Target, a secreted protein: MAQPTQQPHIVVHSPALDGSRRVTAGDETLGIASHVDDVAEFLRLADLYVTDVAESDLIEWQGGGPDDWPGLSEHHESHGAHEA

Starting nanobody: QVQLVESGGGLVQAGGSLRLSCAASGRISDLNVFGWYRQAPGKQRELVAAILTTGETNYGDFVKGRFTISRGNAKNTVYLQMNSLSVEDTAVYYCAAAVVTIDQFRSLRPSDMQYWGQGTQVTVSS

Modelled complex:
Amino acid sequence: MAQPTQQPHIVVHSPALDGSRRVTAGDETLGIASHVDDVAEFLRLADLYVTDVAESDLIEWQGGGPDDWPGLSEHHESHGAHEA
Amino acid sequence: QVQLVESGGGLVQAGGSLRLSCAASGRISDLNVFGWYRQAPGKQRELVAAILTTGETNYGDFVKGRFTISRGNAKNTVYLQMNSLSVEDTAVYYCAAAVVTIDQFRSLRPSDMQYWGQGTQVTVSS
Repeated sequence: MAQPTQQPHIVVHSPALDGSRRVTAGDETLGIASHVDDVAEFLRLADLYVTDVAESDLIEWQGGGPDDWPGLSEHHESHGAHEA
Repeated sequence: QVQLVESGGGLVQAGGSLRLSCAASGRISDLNVFGWYRQAPGKQRELVAAILTTGETNYGDFVKGRFTISRGNAKNTVYLQMNSLSVEDTAVYYCAAAVVTIDQFRSLRPSDMQYWGQGTQVTVSS
């Protein structure tokens, strides 16, 4: 029997009052994310390589999708401003 | 709802080694960082080493490769292996834990930590 992939169940929990979201993998907390880029970083640090965090079936998003970060300013700059 | 208990402190001669342990109990699955801080008399508490549940580590600059933080297999224990000890390492060593963002982890000030142990004395004799 092949060993299971050992991919833990990845959850981005419902936003707290400040808009931040707890990220868990199985029974472990990976950290607190301020938006989707932080989710990607925590997964990368955990060696959980998820292609396209916002579209992946491997991530359970609770209380809102990957674009739902209520109450937070965007002080995590995306890679450059985009006009086009 | 989290308790941290340090052990392994004591008297050690300069050049020697010591291993500190921190046993965590309670809702430790809610936490993403464990760390060791130290405080010598008259000095501010300072980061020694910290480890994320992801495995990433952060060491105080004074450590210079002499100390290693690790987690036990059961994940409720955190260790600090301290080698090449000198008199400047004499301090009370505290276990601490929290849930933090990436940015907090990279600086990881004492004010970012949510739970603290009672401390264990390490005394390095010349």

The site on the target combines a strand, running from Glu28 to Ile32, with a helical face bearing Asp38, Glu41, Phe42, Leu45 and Ala46. All three of the nanobody's binding loops, CDR1 to CDR3, reach it. Residues are numbered sequentially along each chain, without an antibody scheme. Every structure and effect described here is predicted by computer rather than measured. Each variant is compared with the working design, the best so far.

What happens with lysine in place of Asp30, a CDR1 residue whose backbone hydrogen-bonds to the target's Arg22? The variant ranks worse and cannot be placed reliably on the target. Lysine keeps the same backbone, but its positive charge may be unwelcome near an arginine.

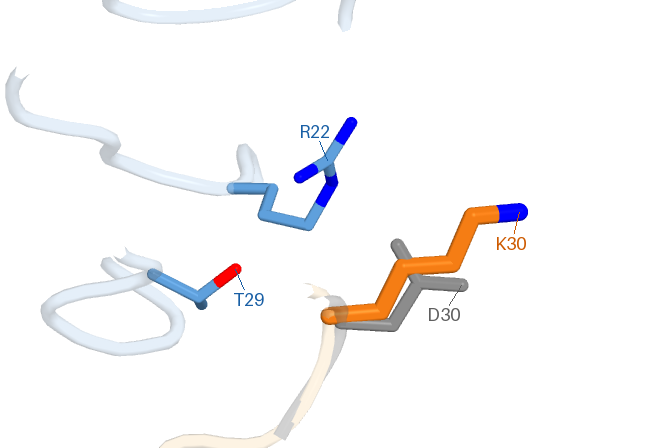
Lysine (orange) in place of Asp30 (gray), with the target's Arg22 and Thr29 in blue. The close-ups each come from a single predicted structure, whose polar contacts are dashed; a bond that most other predictions lack is treated as absent in the text.

The binder's Asn32, also in CDR1, lies against target residues Thr29, Leu30 and Gly31 and hydrogen-bonds to the Leu30 backbone. How does glutamine do in its place? It brings a predicted loss, with no dependable binding geometry. The extra methylene probably carries the amide past its partner.

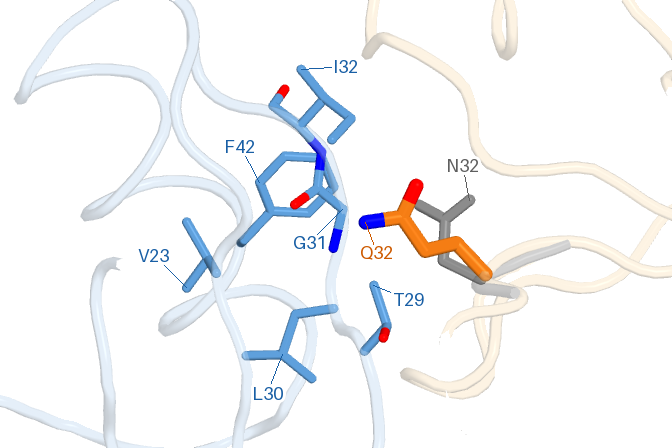
Glutamine in place of Asn32, overlaid on the earlier pose beside target residues Thr29 to Ile32.

What about tyrosine in place of Thr53, which hydrogen-bonds from CDR2 to the backbone of the target's Thr29? The modelled interface deteriorates, and the docking becomes uncertain. Tyrosine's hydroxyl sits much farther out, presumably too far to make the same bond.

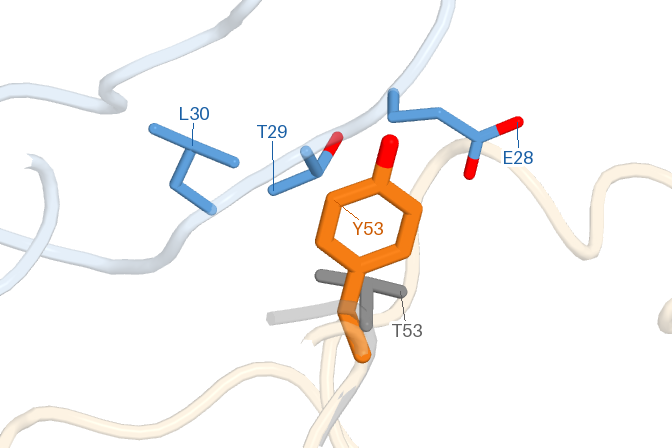
Tyrosine in place of Thr53, near the target's Glu28, Thr29 and Leu30.

In CDR3, Thr101 rests on the target's Ile32. What follows from alanine in its place? This is a poorer predicted binder, without a well-defined position. Trimming the side chain likely removes useful packing against the isoleucine.

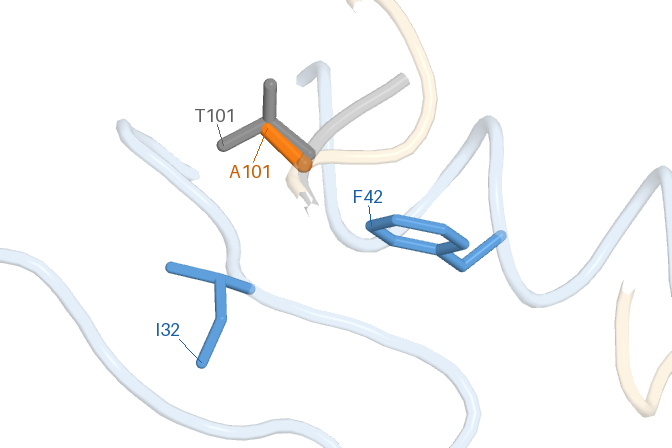
Alanine in place of Thr101, overlaid on the earlier pose with the target's Ile32 and Phe42.

How does the binder fare with aspartate in place of Asn32, the partner of the target's Leu30 backbone? It ranks worse, and no trustworthy complex emerges. Aspartate matches asparagine in size but adds charge and lacks the donor NH2. Together with the glutamine result, this suggests that both reach and chemistry matter.

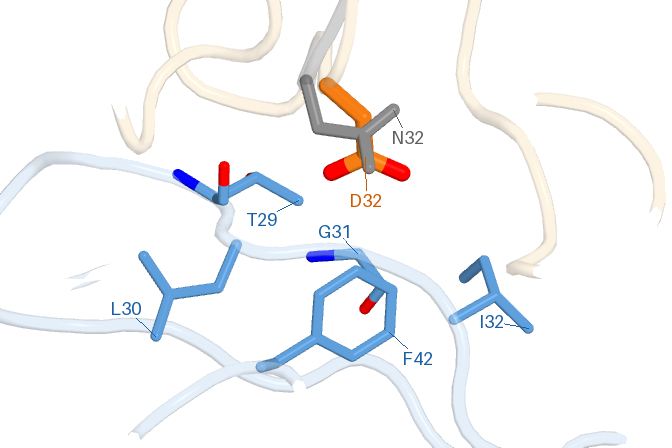
Aspartate in place of Asn32, overlaid on the earlier pose along target residues Thr29 to Ile32.

The starting sequence is still the working design, and its CDR2 residue Thr54 touches the target's Leu45 and Ala46. What does tyrosine do in its place? The modelled interface improves, and the substitution is kept. The ring contacts the target's Leu30 and Ala46, so it plausibly fills hydrophobic space between strand and helix.

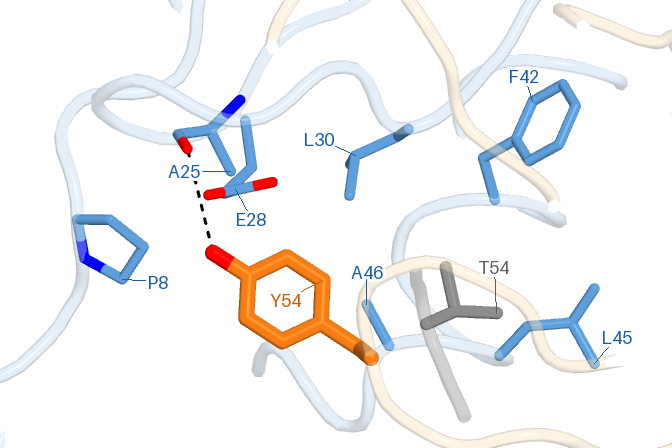
Tyrosine in place of Thr54, among the target's Ala25, Leu30, Leu45 and Ala46.

What if threonine returns in place of that Tyr54, along with alanine in place of Glu56, a CDR2 residue lying on the target's Leu45? The ranking is about level, so the working design stands. Thr54 touches the target's Leu30, Leu45 and Ala46, while Ala56 keeps the Leu45 contact. This variant differs from the start only by Ala56, which therefore seems to offset the missing ring, perhaps by taking a charge off a nonpolar surface.

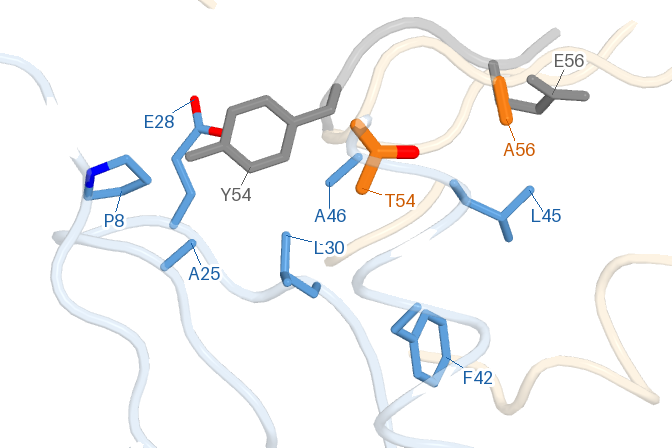
Threonine in place of Tyr54 and alanine in place of Glu56, with the target's Leu30, Leu45 and Ala46.

Val99 in CDR3 sits against the target's Gly31 and Ile32. How does leucine compare in its place? The result is a predicted loss. Leucine touches the same residues, but the binder's Ser29 loses its backbone-to-backbone bond with the target's Thr29. Binder Arg71 gains a salt bridge to target Glu28, while binder Arg106 comes near the like-charged target Arg44. The longer side chain may shift the whole nanobody.

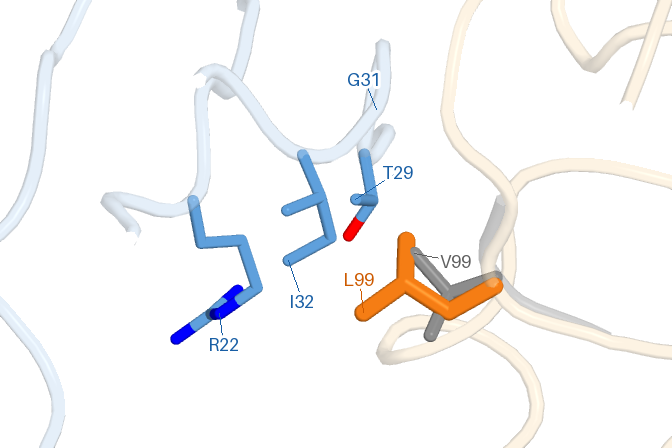
Leucine in place of Val99, beside the target's Gly31 and Ile32.

What comes of alanine in place of Glu56, on the target's Leu45, together with leucine in place of Met113, a CDR3 residue with no consistent target contact? The pair ranks better, and both join Tyr54 in the working design. Ala56 still meets Leu45, and Leu113 makes no lasting contact. The earlier Ala56 variant points to removal of the charge as a likely contributor, while Leu113's share is unknown.

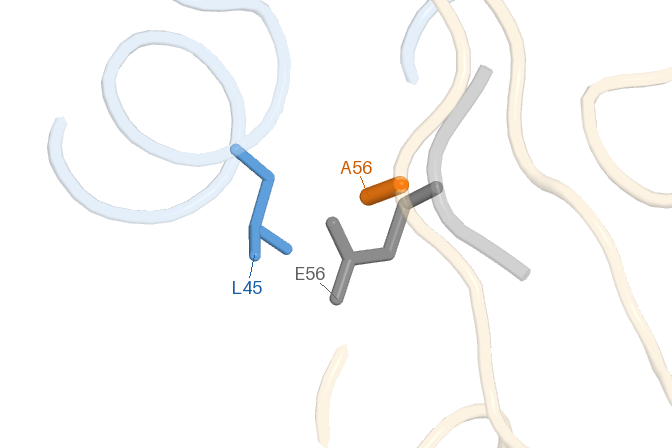
Alanine in place of Glu56, next to the target's Leu45.

The backbone of Ser29 in CDR1 hydrogen-bonds to the target's Thr29. Does tyrosine in its place change anything? The prediction hardly moves, and serine stays. Tyrosine leans on the target's Glu28 and adds backbone pairing with Thr29, so extra contacts need not mean a better design.

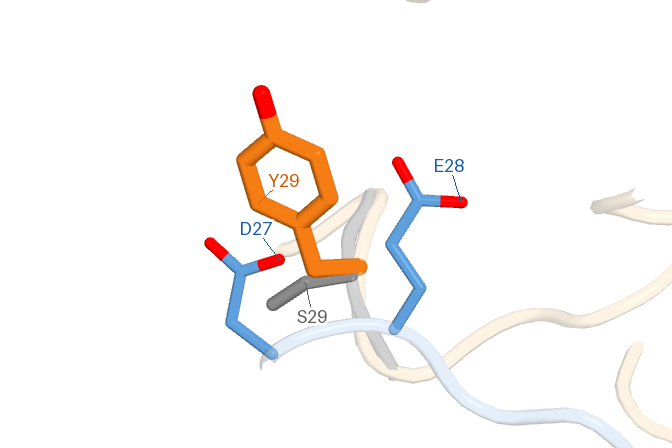
Tyrosine in place of Ser29, near the target's Asp27 and Glu28.

What is the effect of glutamine in place of Val100, whose backbone in CDR3 pairs with that of the target's Ile32? The predicted loss is large, leaving no credible docked arrangement. Although the bond uses only backbone atoms, beta-branched valine favors an extended conformation and may hold the loop in shape for pairing.

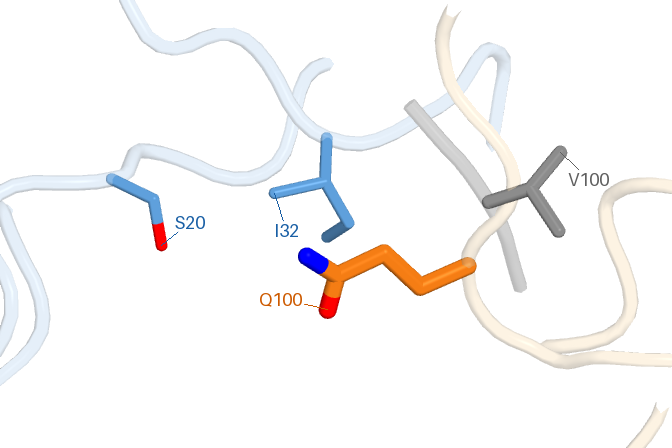
Glutamine in place of Val100, overlaid on the earlier pose with the target's Ser20 and Ile32.

The binder's Thr53 now nestles against target residues Glu28, Thr29 and Leu30, still bonded to the Thr29 backbone. How does tyrosine in its place fare in this setting? Again it ranks worse. Of these contacts Tyr53 retains only Glu28, and its neighbor Tyr54 loses both packing and a hydrogen bond with the target's Ala25. The ring seems too bulky for this spot.

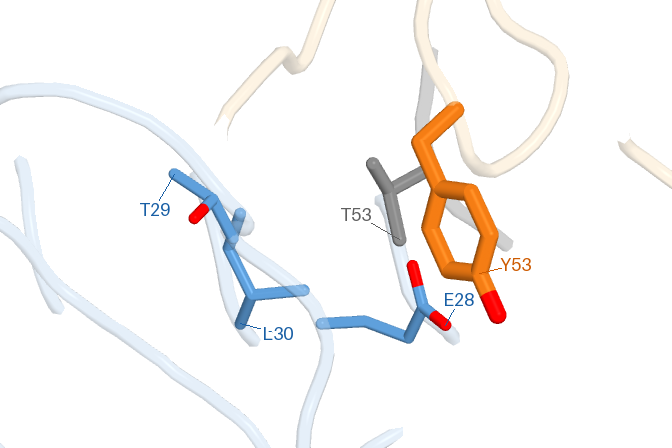
Tyrosine in place of Thr53, alongside target residues Glu28 to Leu30.

Suppose tyrosine in place of Thr53, on the target strand, comes with tyrosine in place of Ile102, which contacts the target's Asp38, Glu41 and Phe42 from CDR3. What then? The modelled interface deteriorates sharply, and the binder's placement is unresolved. Tyr53 alone costs less, so Tyr102 probably adds damage, perhaps by crowding the helix.

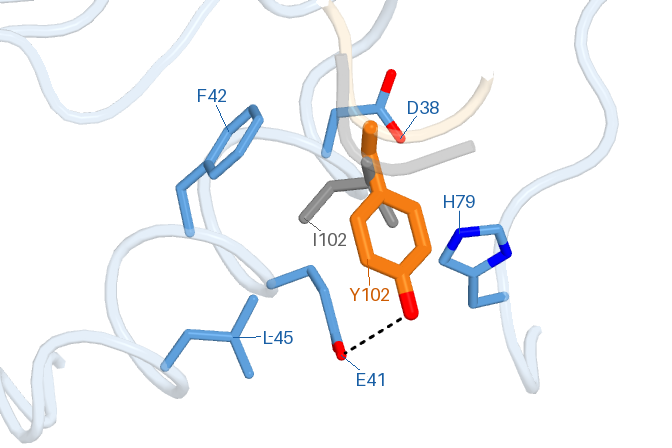
Tyrosine in place of Ile102, with the target's Asp38, Glu41, Phe42 and Leu45.

The binder's Ala56 touches target Leu45, and its Val100 pairs with the backbone of target Ile32. How do methionine in place of Ala56 and tryptophan in place of Val100 perform? They make a far poorer predicted binder with no reliable pose. Neither substitution is isolated, though the glutamine result makes the loss of valine a reasonable suspect.

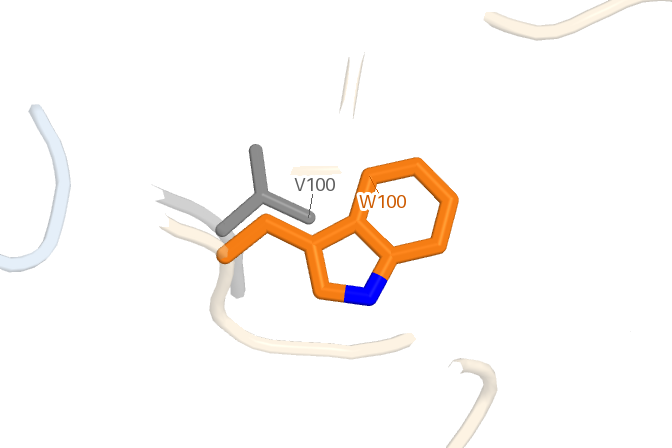
Tryptophan in place of Val100, with no target residue near enough to draw.

And glutamate in place of Ala56, by the target's Leu45, with asparagine in place of Ile102, on its Asp38, Glu41 and Phe42? This variant ranks far worse, and its contacts cannot be assigned with confidence. Earlier designs dock with Glu56, so putting a polar amide against Phe42 may be the larger cost, though the two effects are not separated.

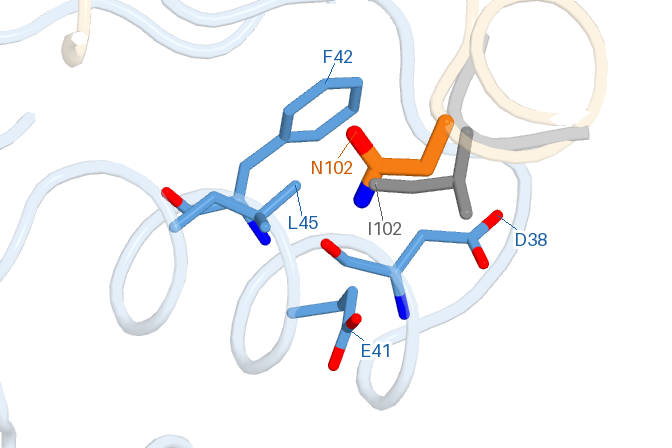
Asparagine in place of Ile102, overlaid on the earlier pose with the target's Asp38, Glu41 and Phe42.

Phe105 in CDR3 has no persistent contact with the target. What does tryptophan in its place bring? It gives a predicted gain and is retained. Trp105 only grazes the target's Leu45, and the binder's Tyr54 loses its hydrogen bond to the backbone of target Ala25, so the contacts do not explain the gain.

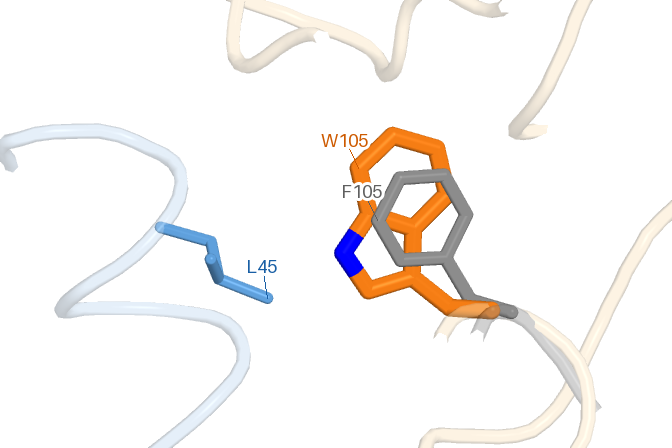
Tryptophan in place of Phe105, near the target's Leu45.

The best design overall carries Tyr54, Ala56, Trp105 and Leu113. It ranks far better than the start, and its interface is predicted with moderate confidence.

Its sequence: QVQLVESGGGLVQAGGSLRLSCAASGRISDLNVFGWYRQAPGKQRELVAAILTYGATNYGDFVKGRFTISRGNAKNTVYLQMNSLSVEDTAVYYCAAAVVTIDQWRSLRPSDLQYWGQGTQVTVSS

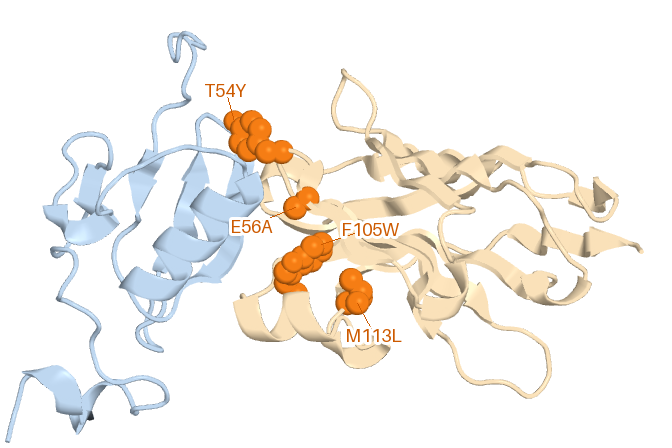
The whole complex, with the target pale blue, the binder pale orange and the side chains that differ from the start as orange spheres.

For this target, the predictions favor a binder that follows the strand closely with compact residues. The binder's Ser29 and Val100 pair with the backbones of target Thr29 and Ile32, while its Asn32 and Thr53 offer a short amide and a small hydroxyl to the same strand. Beta-branched side chains suit binder positions 99 to 101, whereas position 29 tolerates a ring.

Toward the helix, the predictions favor mostly nonpolar coverage: binder Tyr54 spanning target Ala25, Leu30, Ala46 and Leu48, binder Leu52 on target Leu45, and an aliphatic Ile102 on target Phe42, with binder Arg106 forming a salt bridge to target Glu41. Alanine appears preferable to glutamate at binder position 56, and tryptophan ranks above phenylalanine at 105. The changes to avoid in the binder are lysine at 30, extra length or negative charge at 32, added bulk at 53 or 99, a trimmed side chain at 101, loss of valine at 100 and, probably, a bulky or polar replacement at 102.